Q: The target is an S-protein homolog from Lamiales, with this sequence: MKILFLFFLLIPNHVLSFSYEKKKCRWTEKYEVHVVNSLPQNSAMLRLHCASGNDDLGYHDLSVNQDFQWSFCTRFFGTTLFFCHLWWGSKNKEFEVFNTDWQERCGNDICDWAAKSDGIYFNGEKLYDWQDN

The starting design is a 74-residue minibinder: NNNGDSPAQQALNEAIKALLLEIMAILKEIAKAKGKDVEGYVDTLMEKIEEAEDSDDVAQLTEHARQLITAVLQ

The predicted pose of the binder on its target:
Amino acid sequence: MKILFLFFLLIPNHVLSFSYEKKKCRWTEKYEVHVVNSLPQNSAMLRLHCASGNDDLGYHDLSVNQDFQWSFCTRFFGTTLFFCHLWWGSKNKEFEVFNTDWQERCGNDICDWAAKSDGIYFNGEKLYDWQDN
Amino acid sequence: NNNGDSPAQQALNEAIKALLLEIMAILKEIAKAKGKDVEGYVDTLMEKIEEAEDSDDVAQLTEHARQLITAVLQ
């Protein structure tokens, strides 16, 4: 019993860590975008569709407090651009959720967007009003 | 440690790296002929190709090469 316990303590932690590391963007920057439904309780579902020129992330429905998130490597040459279209009830808005030209506005490589009843927020600041229809 | 590639995949990675280097050398001459100021990007990418260690690296660099090729040939 005691000898087996000592053997267990000798297993290097870094060997276990290898099994769980994900690949990262080696020569460009990795960013994450989060779009969270921050609507009041009992609100209609928030539907979103996000895409870039190369990637269509599909349509998703979010309940209040759910989020949709993804990560990507920025382009080596040219601008990385993602946009989302959001719908809830009779309201919608389409906007850029990431652009290399303003990537420094995303704190610690994470761009946080929230849909609230009075508009669309980026890192706690309201940037957009909803459009009707 | 981050290299989960089989020996066959490792050999394929090296073949792709060699091909990308040849393509980048040709692209550099095309860029000069077209007056495109991207030679620094091509040189940088050729250095990165030499650094590539695994299939994930090679996939990323193949995409970077595609971006430069598109910019030069447009």

A: Every structure and outcome discussed here is a computational prediction, not an experimental measurement.

Q: The first step makes N1M/T44I in the binder. What happens?

A: Predicted affinity decreases sharply, so the starting design remains the incumbent. N1, in the opening loop, has no stable contact with the target, while T44 on helix 2 rests against the target's F76. The variant cannot be placed reliably on the target. Its location makes T44I the likelier cause, but the two substitutions are not tested separately.

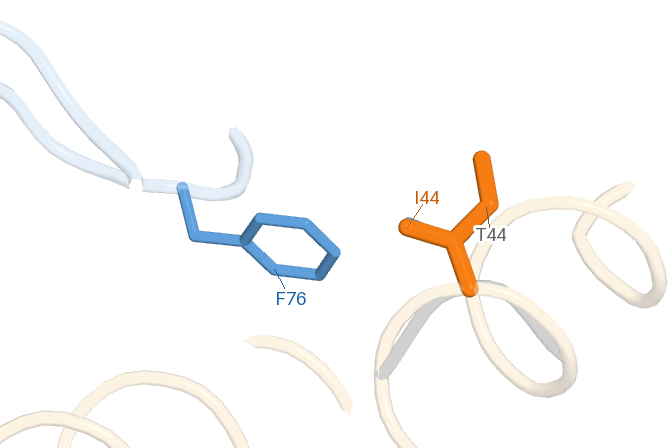
T44I beside the target's F76, with the old side chain in gray, the new one in orange and the target residue in blue. Each close-up shows one of several predicted models, with close polar atoms joined by dashes; some don't hold up in repeat predictions, and the text doesn't count them.

Q: What does D57Q do on helix 3?

A: It causes a large decrease in predicted affinity and is discarded. D57 lies against the target's R26 and W27 and forms a salt bridge with R26. With glutamine there, no dependable binding arrangement emerges. Glutamine is longer and uncharged, which suggests that a short acidic side chain facing this arginine helps anchor the binder.

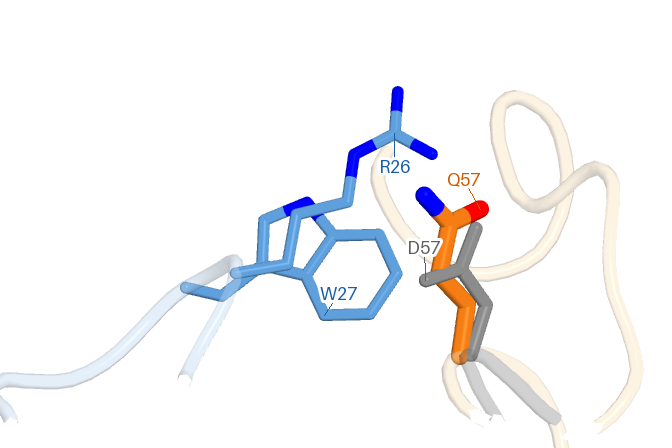
D57Q shown with the target's R26 and W27.

Q: How does D54F/L61A fare?

A: Predicted affinity again decreases steeply, and the incumbent stays. The binder's loop residue D54 forms a salt bridge with the target's K23, and L61 on helix 3 touches the target's W27. The variant's placement is too uncertain to assign contacts. Phenylalanine removes a charge and alanine removes most of a hydrophobic side chain, so either or both could be responsible.

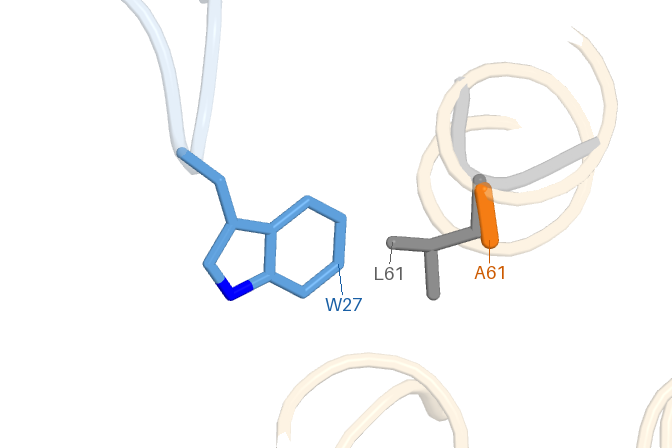
L61A next to the target's W27.

Q: What about K48Y, on helix 2?

A: Predicted affinity increases, and this variant becomes the incumbent. Lysine contacts only the target's W27, whereas tyrosine reaches both W27 and F76. A broad ring plausibly suits this aromatic patch better than a flexible, charged chain. The gain comes even though the binder's H64 loses touch with W27 and its Q67 loses hydrogen bonds to the target backbone at F76 and F77.

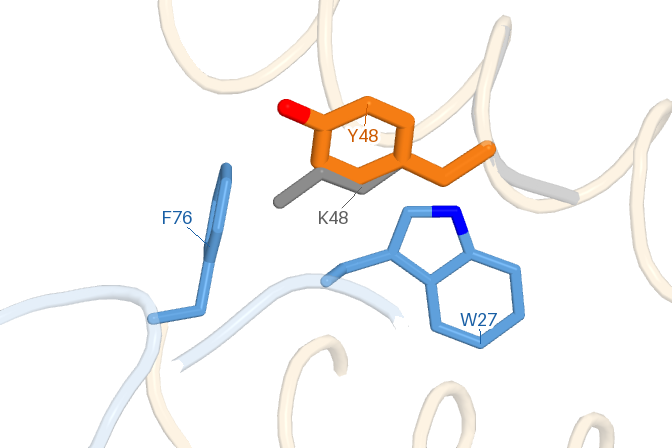
K48Y with the target's W27 and F76.

Q: With Y48 in place, what comes of E63Y on helix 3?

A: Predicted affinity is essentially unchanged, so E63 stays. The glutamate only grazes the target's N54, while tyrosine settles against it and hydrogen-bonds to the target's D55. Meanwhile, the target's F77 gains contact with the binder's Q67 and loses it with V38. New contacts do not necessarily add up to a better design.

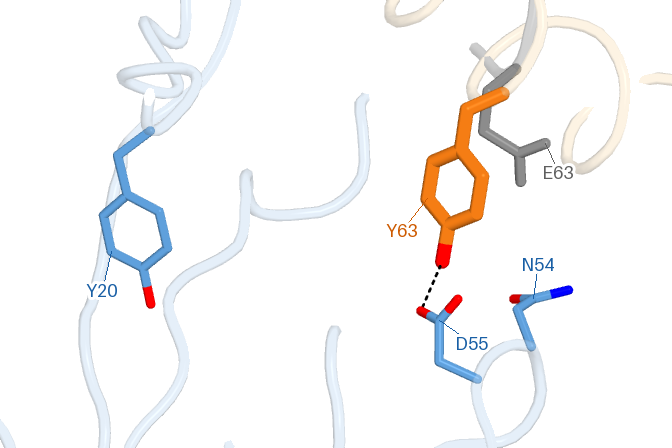
E63Y among the target's Y20, N54 and D55.

Q: And I23D, on helix 1?

A: This leaves predicted affinity about level and is not kept. I23 touches F5 and F8 near the target's N-terminus. Aspartate makes no lasting contact, and the binder shifts on the target. Since that hydrophobic contact can go at no clear cost, it probably contributes little.

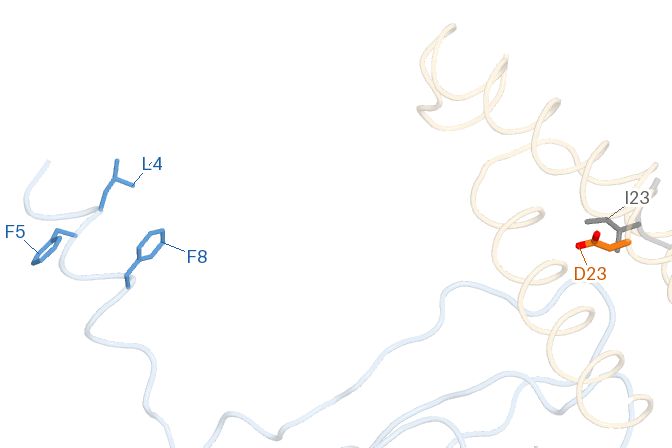
I23D shown with the target's L4, F5 and F8.

Q: What follows from H64Y on helix 3?

A: An increase in predicted affinity, so Y64 joins Y48 in the incumbent. Histidine touches only the target's F76, but tyrosine spans W27, T28 and F76. The binder repositions, and its Q67 regains the hydrogen bonds to the target backbone at F76 and F77. The larger side chain seems to seat helix 3 better across these target loops, even though the binder's R66 now approaches the similarly charged R75 of the target.

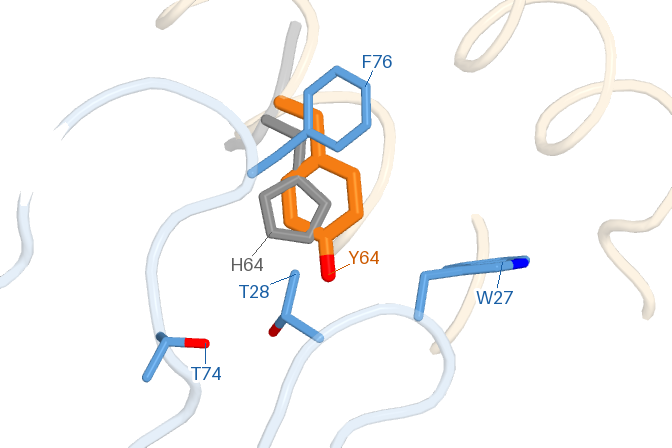
H64Y with the target's W27, T28, T74 and F76.

Q: The next step is Q60E, on the same helix. What is the result?

A: Predicted affinity decreases greatly, and Q60 is retained. The glutamine hydrogen-bonds to the target backbone at K24 and R26 and leans on W27. Glutamate keeps the W27 contact but loses those bonds, and the binder's E51 also loses its hydrogen bond to W27. The likely reason is that glutamine's amide can donate hydrogen bonds to backbone carbonyls, which a charged carboxylate of nearly the same shape cannot do.

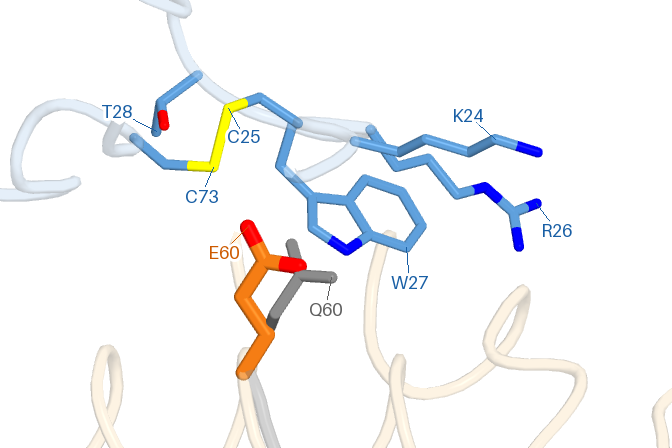
Q60E with the target's K24, C25, R26, W27, T28 and C73.

Q: Back at binder position 64, how does Y64M compare?

A: Predicted affinity holds about steady, and the incumbent keeps tyrosine. Methionine still reaches the target's W27 and F76, though it misses T28. This suggests that bridging the two target aromatics matters more than having a ring or touching T28.

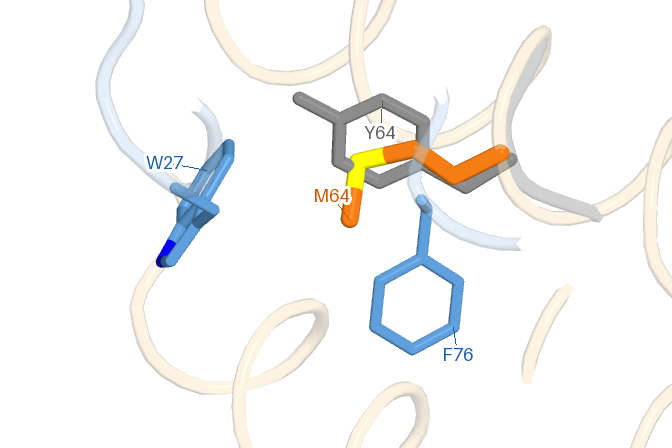
Y64M beside the target's W27 and F76.

Q: What does Y48I/E51Y do on helix 2?

A: The pair makes no appreciable difference to predicted affinity and is not adopted. Isoleucine keeps Y48's contact with the target's W27 but gives up F76. Tyrosine keeps E51's backbone hydrogen bond to the target's R26 but loses the hydrogen bond to W27. Either the lost contacts are dispensable here, or the substitutions offset each other.

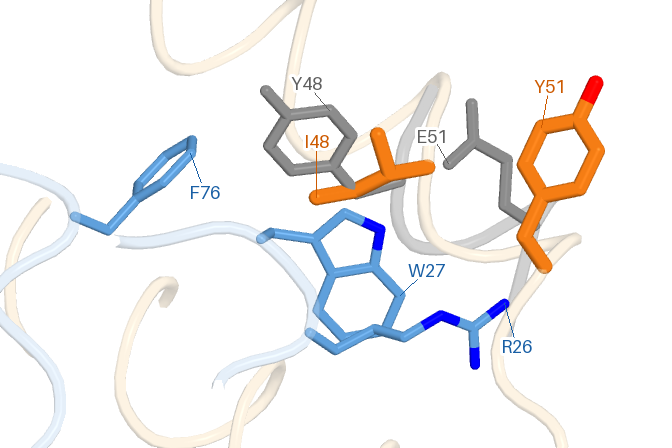
Y48I/E51Y with the target's R26, W27 and F76.

Q: And Y48M/Q67K?

A: There is a large decrease in predicted affinity, so neither is kept. Methionine touches the target's W27 and F76, as Y48 does. On helix 3, Q67 lies along the target's R75 and hydrogen-bonds to the backbone of F76 and F77, whereas lysine finds no stable partner.

Contacts also rearrange elsewhere. The binder's E53 loses its salt bridge to the target's R26, its E51 trades a hydrogen bond with W27 for packing, and its Q60 swaps a bond to the target's K24 backbone for one to W27. Q67K looks the likelier cause, perhaps through repulsion from R75, but this step does not isolate it.

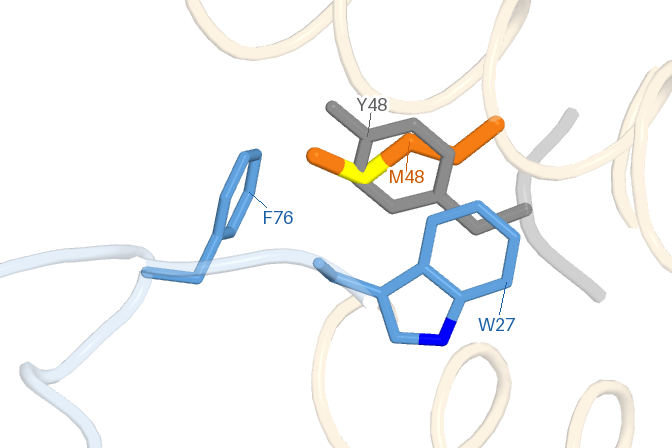
Y48M shown with the target's W27 and F76.

Q: What happens with Y41L, on helix 2?

A: Predicted affinity decreases sharply, and Y41 stays. Both side chains contact the target's F76 and F77, and the only contact lost is between the binder's T44 and F76. That hardly explains so large an effect, though leucine may cover the two phenylalanines less well than a flat ring does.

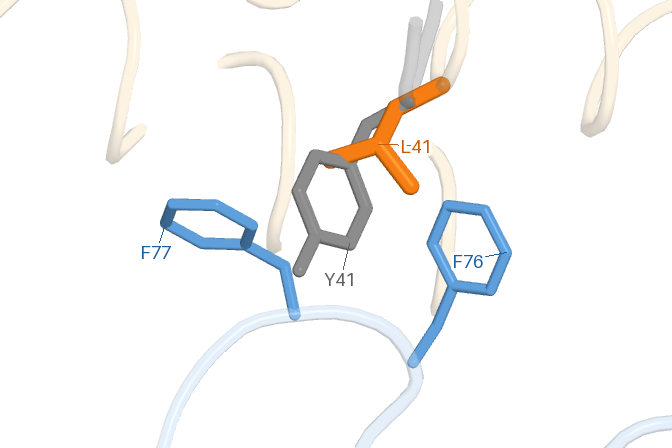
Y41L beside the target's F76 and F77.

Q: How does A25P/L61V turn out?

A: Predicted affinity increases, and both substitutions enter the incumbent. Position 25 on helix 1 has no persistent target contact as either alanine or proline. Position 61 on helix 3 touches the target's W27 as either leucine or valine. The contacts do not explain the gain, and neither substitution can take the credit alone. Proline usually disturbs helices, so this is no general argument for adding one.

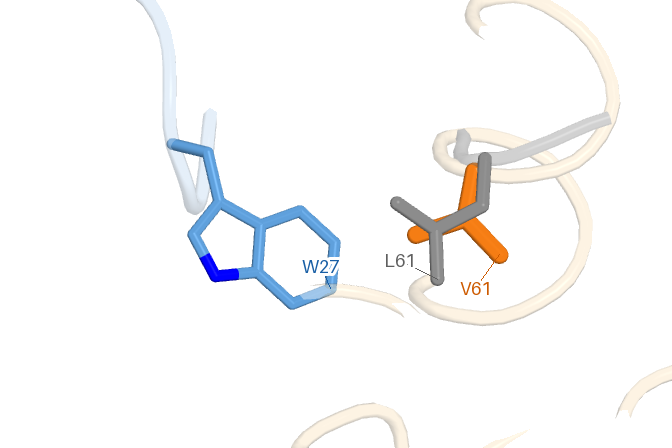
L61V next to the target's W27.

Q: What if Y64H restores the original histidine in this background?

A: Predicted affinity decreases steeply, so tyrosine remains. Of the target's W27, T28 and F76, histidine holds only F76. The binder moves, and its Q67 again loses the hydrogen bonds to the target backbone. This mirrors H64Y and supports the idea that position 64 helps set how helix 3 meets the target.

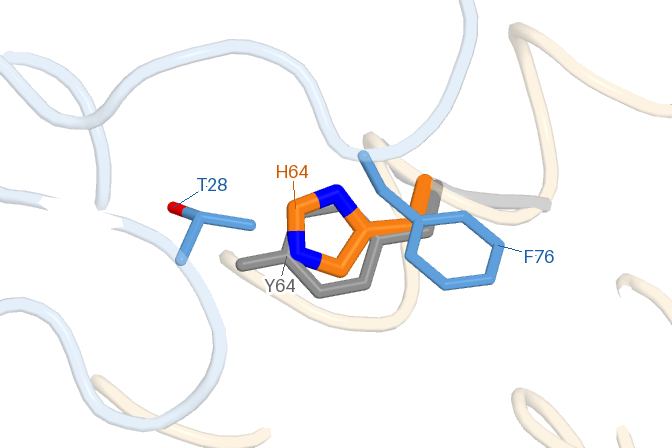
Y64H with the target's T28 and F76.

Q: What about the charge reversal E53K, in the loop between helices 2 and 3?

A: Predicted affinity scarcely moves, and E53 is kept. Although E53 forms a salt bridge with the target's R26 in the starting design, it only brushes that arginine in the incumbent, as does lysine. With so little contact, its charge appears to matter little.

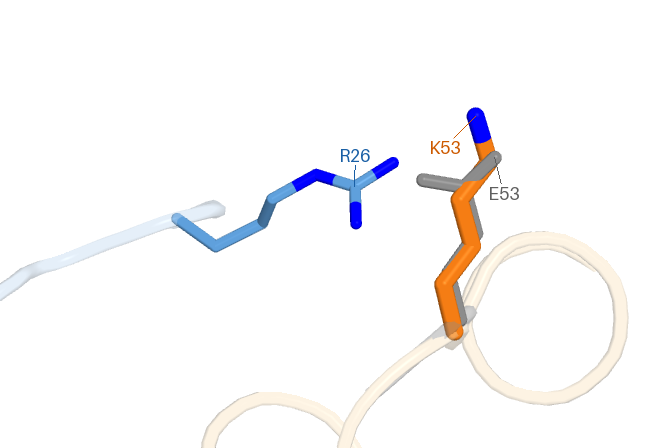
E53K shown with the target's R26.

Q: How does the binder respond to Y48F?

A: Its predicted affinity is much the same, and the incumbent stands. Phenylalanine sits against the target's W27 and F76 just as tyrosine does, so the hydroxyl group seems unnecessary.

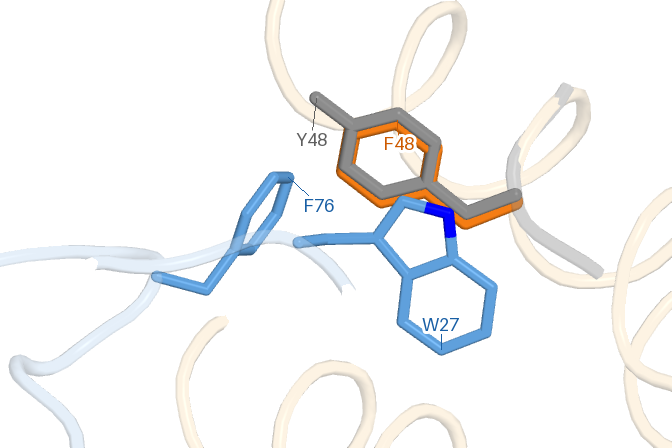
Y48F beside the target's W27 and F76.

Q: What is the effect of L45P, on helix 2?

A: A large decrease in predicted affinity rules it out. L45 contacts the target's F76, while proline has no consistent partner and the binder shifts. The binder's Y41 and T44 also lose F76, and its V38 loses the target's F77, although its Y64 picks up F77 and its Q67 picks up F76. Proline lacks the backbone NH that a helix uses for hydrogen bonding, so it may distort this binding helix as well as removing a hydrophobic contact.

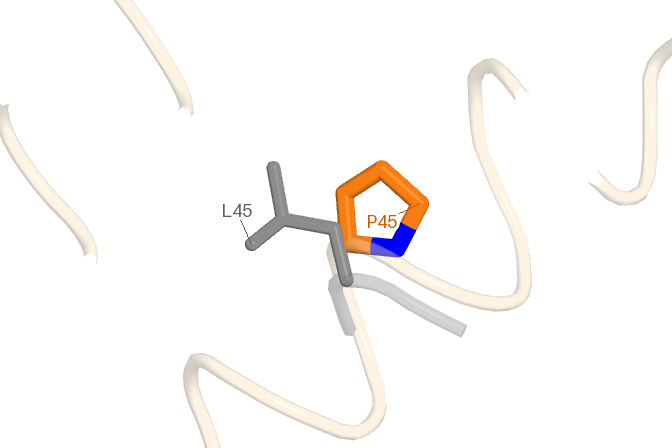
L45P, with the old binder laid onto the new pose.

Q: And T44M/L45V, in the same stretch?

A: Here too predicted affinity decreases greatly, and the pair is dropped. Both positions touch the target's F76 before and after, so the contacts offer no explanation. Methionine might crowd the site, or the shorter, beta-branched valine might fit it poorly, but their effects cannot be separated.

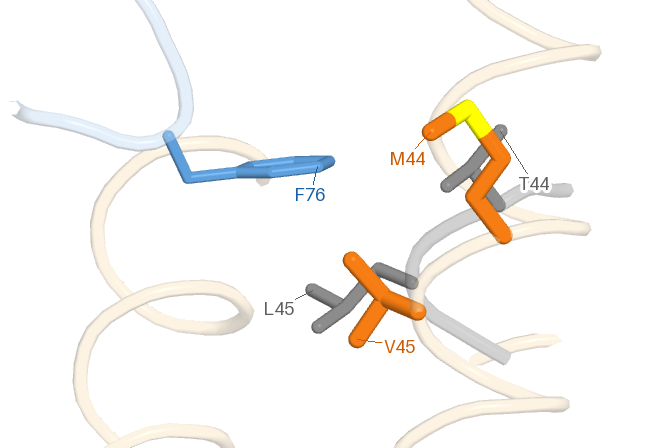
T44M/L45V with the target's F76.

Q: What does Y41I give?

A: Predicted affinity decreases, and the incumbent is unchanged. Isoleucine preserves tyrosine's contacts with the target's F76 and F77, but the binder's loop residue V38 loses F77. Since leucine also falls short here, hydrophobicity alone seems insufficient, and tyrosine's size or ring may be what counts.

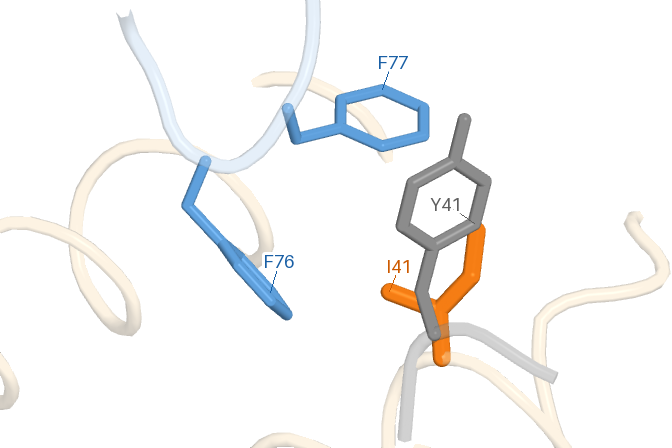
Y41I beside the target's F76 and F77.

Q: Which design is best overall?

A: The one carrying A25P/K48Y/L61V/H64Y. Its predicted affinity is far higher than the starting design's, and its interface is modelled with confidence. Its sequence is: NNNGDSPAQQALNEAIKALLLEIMPILKEIAKAKGKDVEGYVDTLMEYIEEAEDSDDVAQVTEYARQLITAVLQ

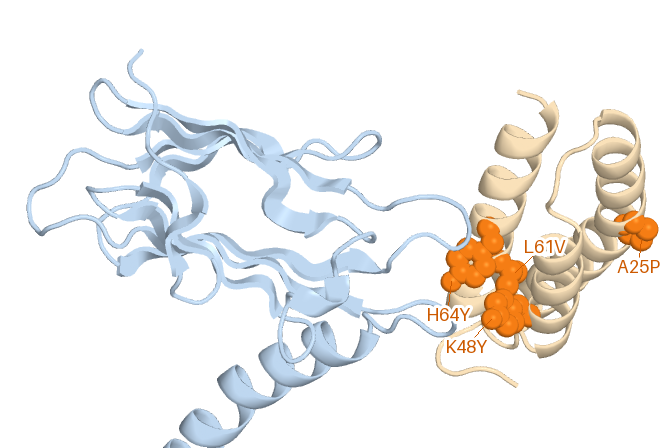
The whole final complex, with the target in pale blue, the binder in pale orange and the side chains that differ from the start as orange spheres.

Q: What does this target want from a binder?

A: The predictions favor hydrophobic cover for the target's loop aromatics W27, F76 and F77, supplied mainly by helices 2 and 3. Binder position 64 does best with a side chain that reaches both W27 and F76, such as tyrosine or methionine. At position 48, tyrosine is preferred to lysine, phenylalanine serves equally well, and isoleucine is tolerated alongside E51Y. Position 41 favors tyrosine over leucine or isoleucine. The binder's V61 meets W27, its T44 and L45 meet F76, its V38 and A71 meet F77, and its L68 touches both phenylalanines.

Around that patch, the predictions favor specific polar partners on the binder: the acidic D57 for the target's R26, the amide of Q60 for the target backbone at K24 and R26, and probably Q67 for the target backbone at F76 and F77.

They argue against glutamine at binder position 57, glutamate at 60, histidine at 64 and proline at 45. Larger side chains at 44, valine at 45, phenylalanine at 54, alanine at 61 and lysine at 67 are also suspect, though each appears only with a second substitution. The changes tried at binder positions 23, 53 and 63, outside the main contact patch, leave predicted affinity about where it is.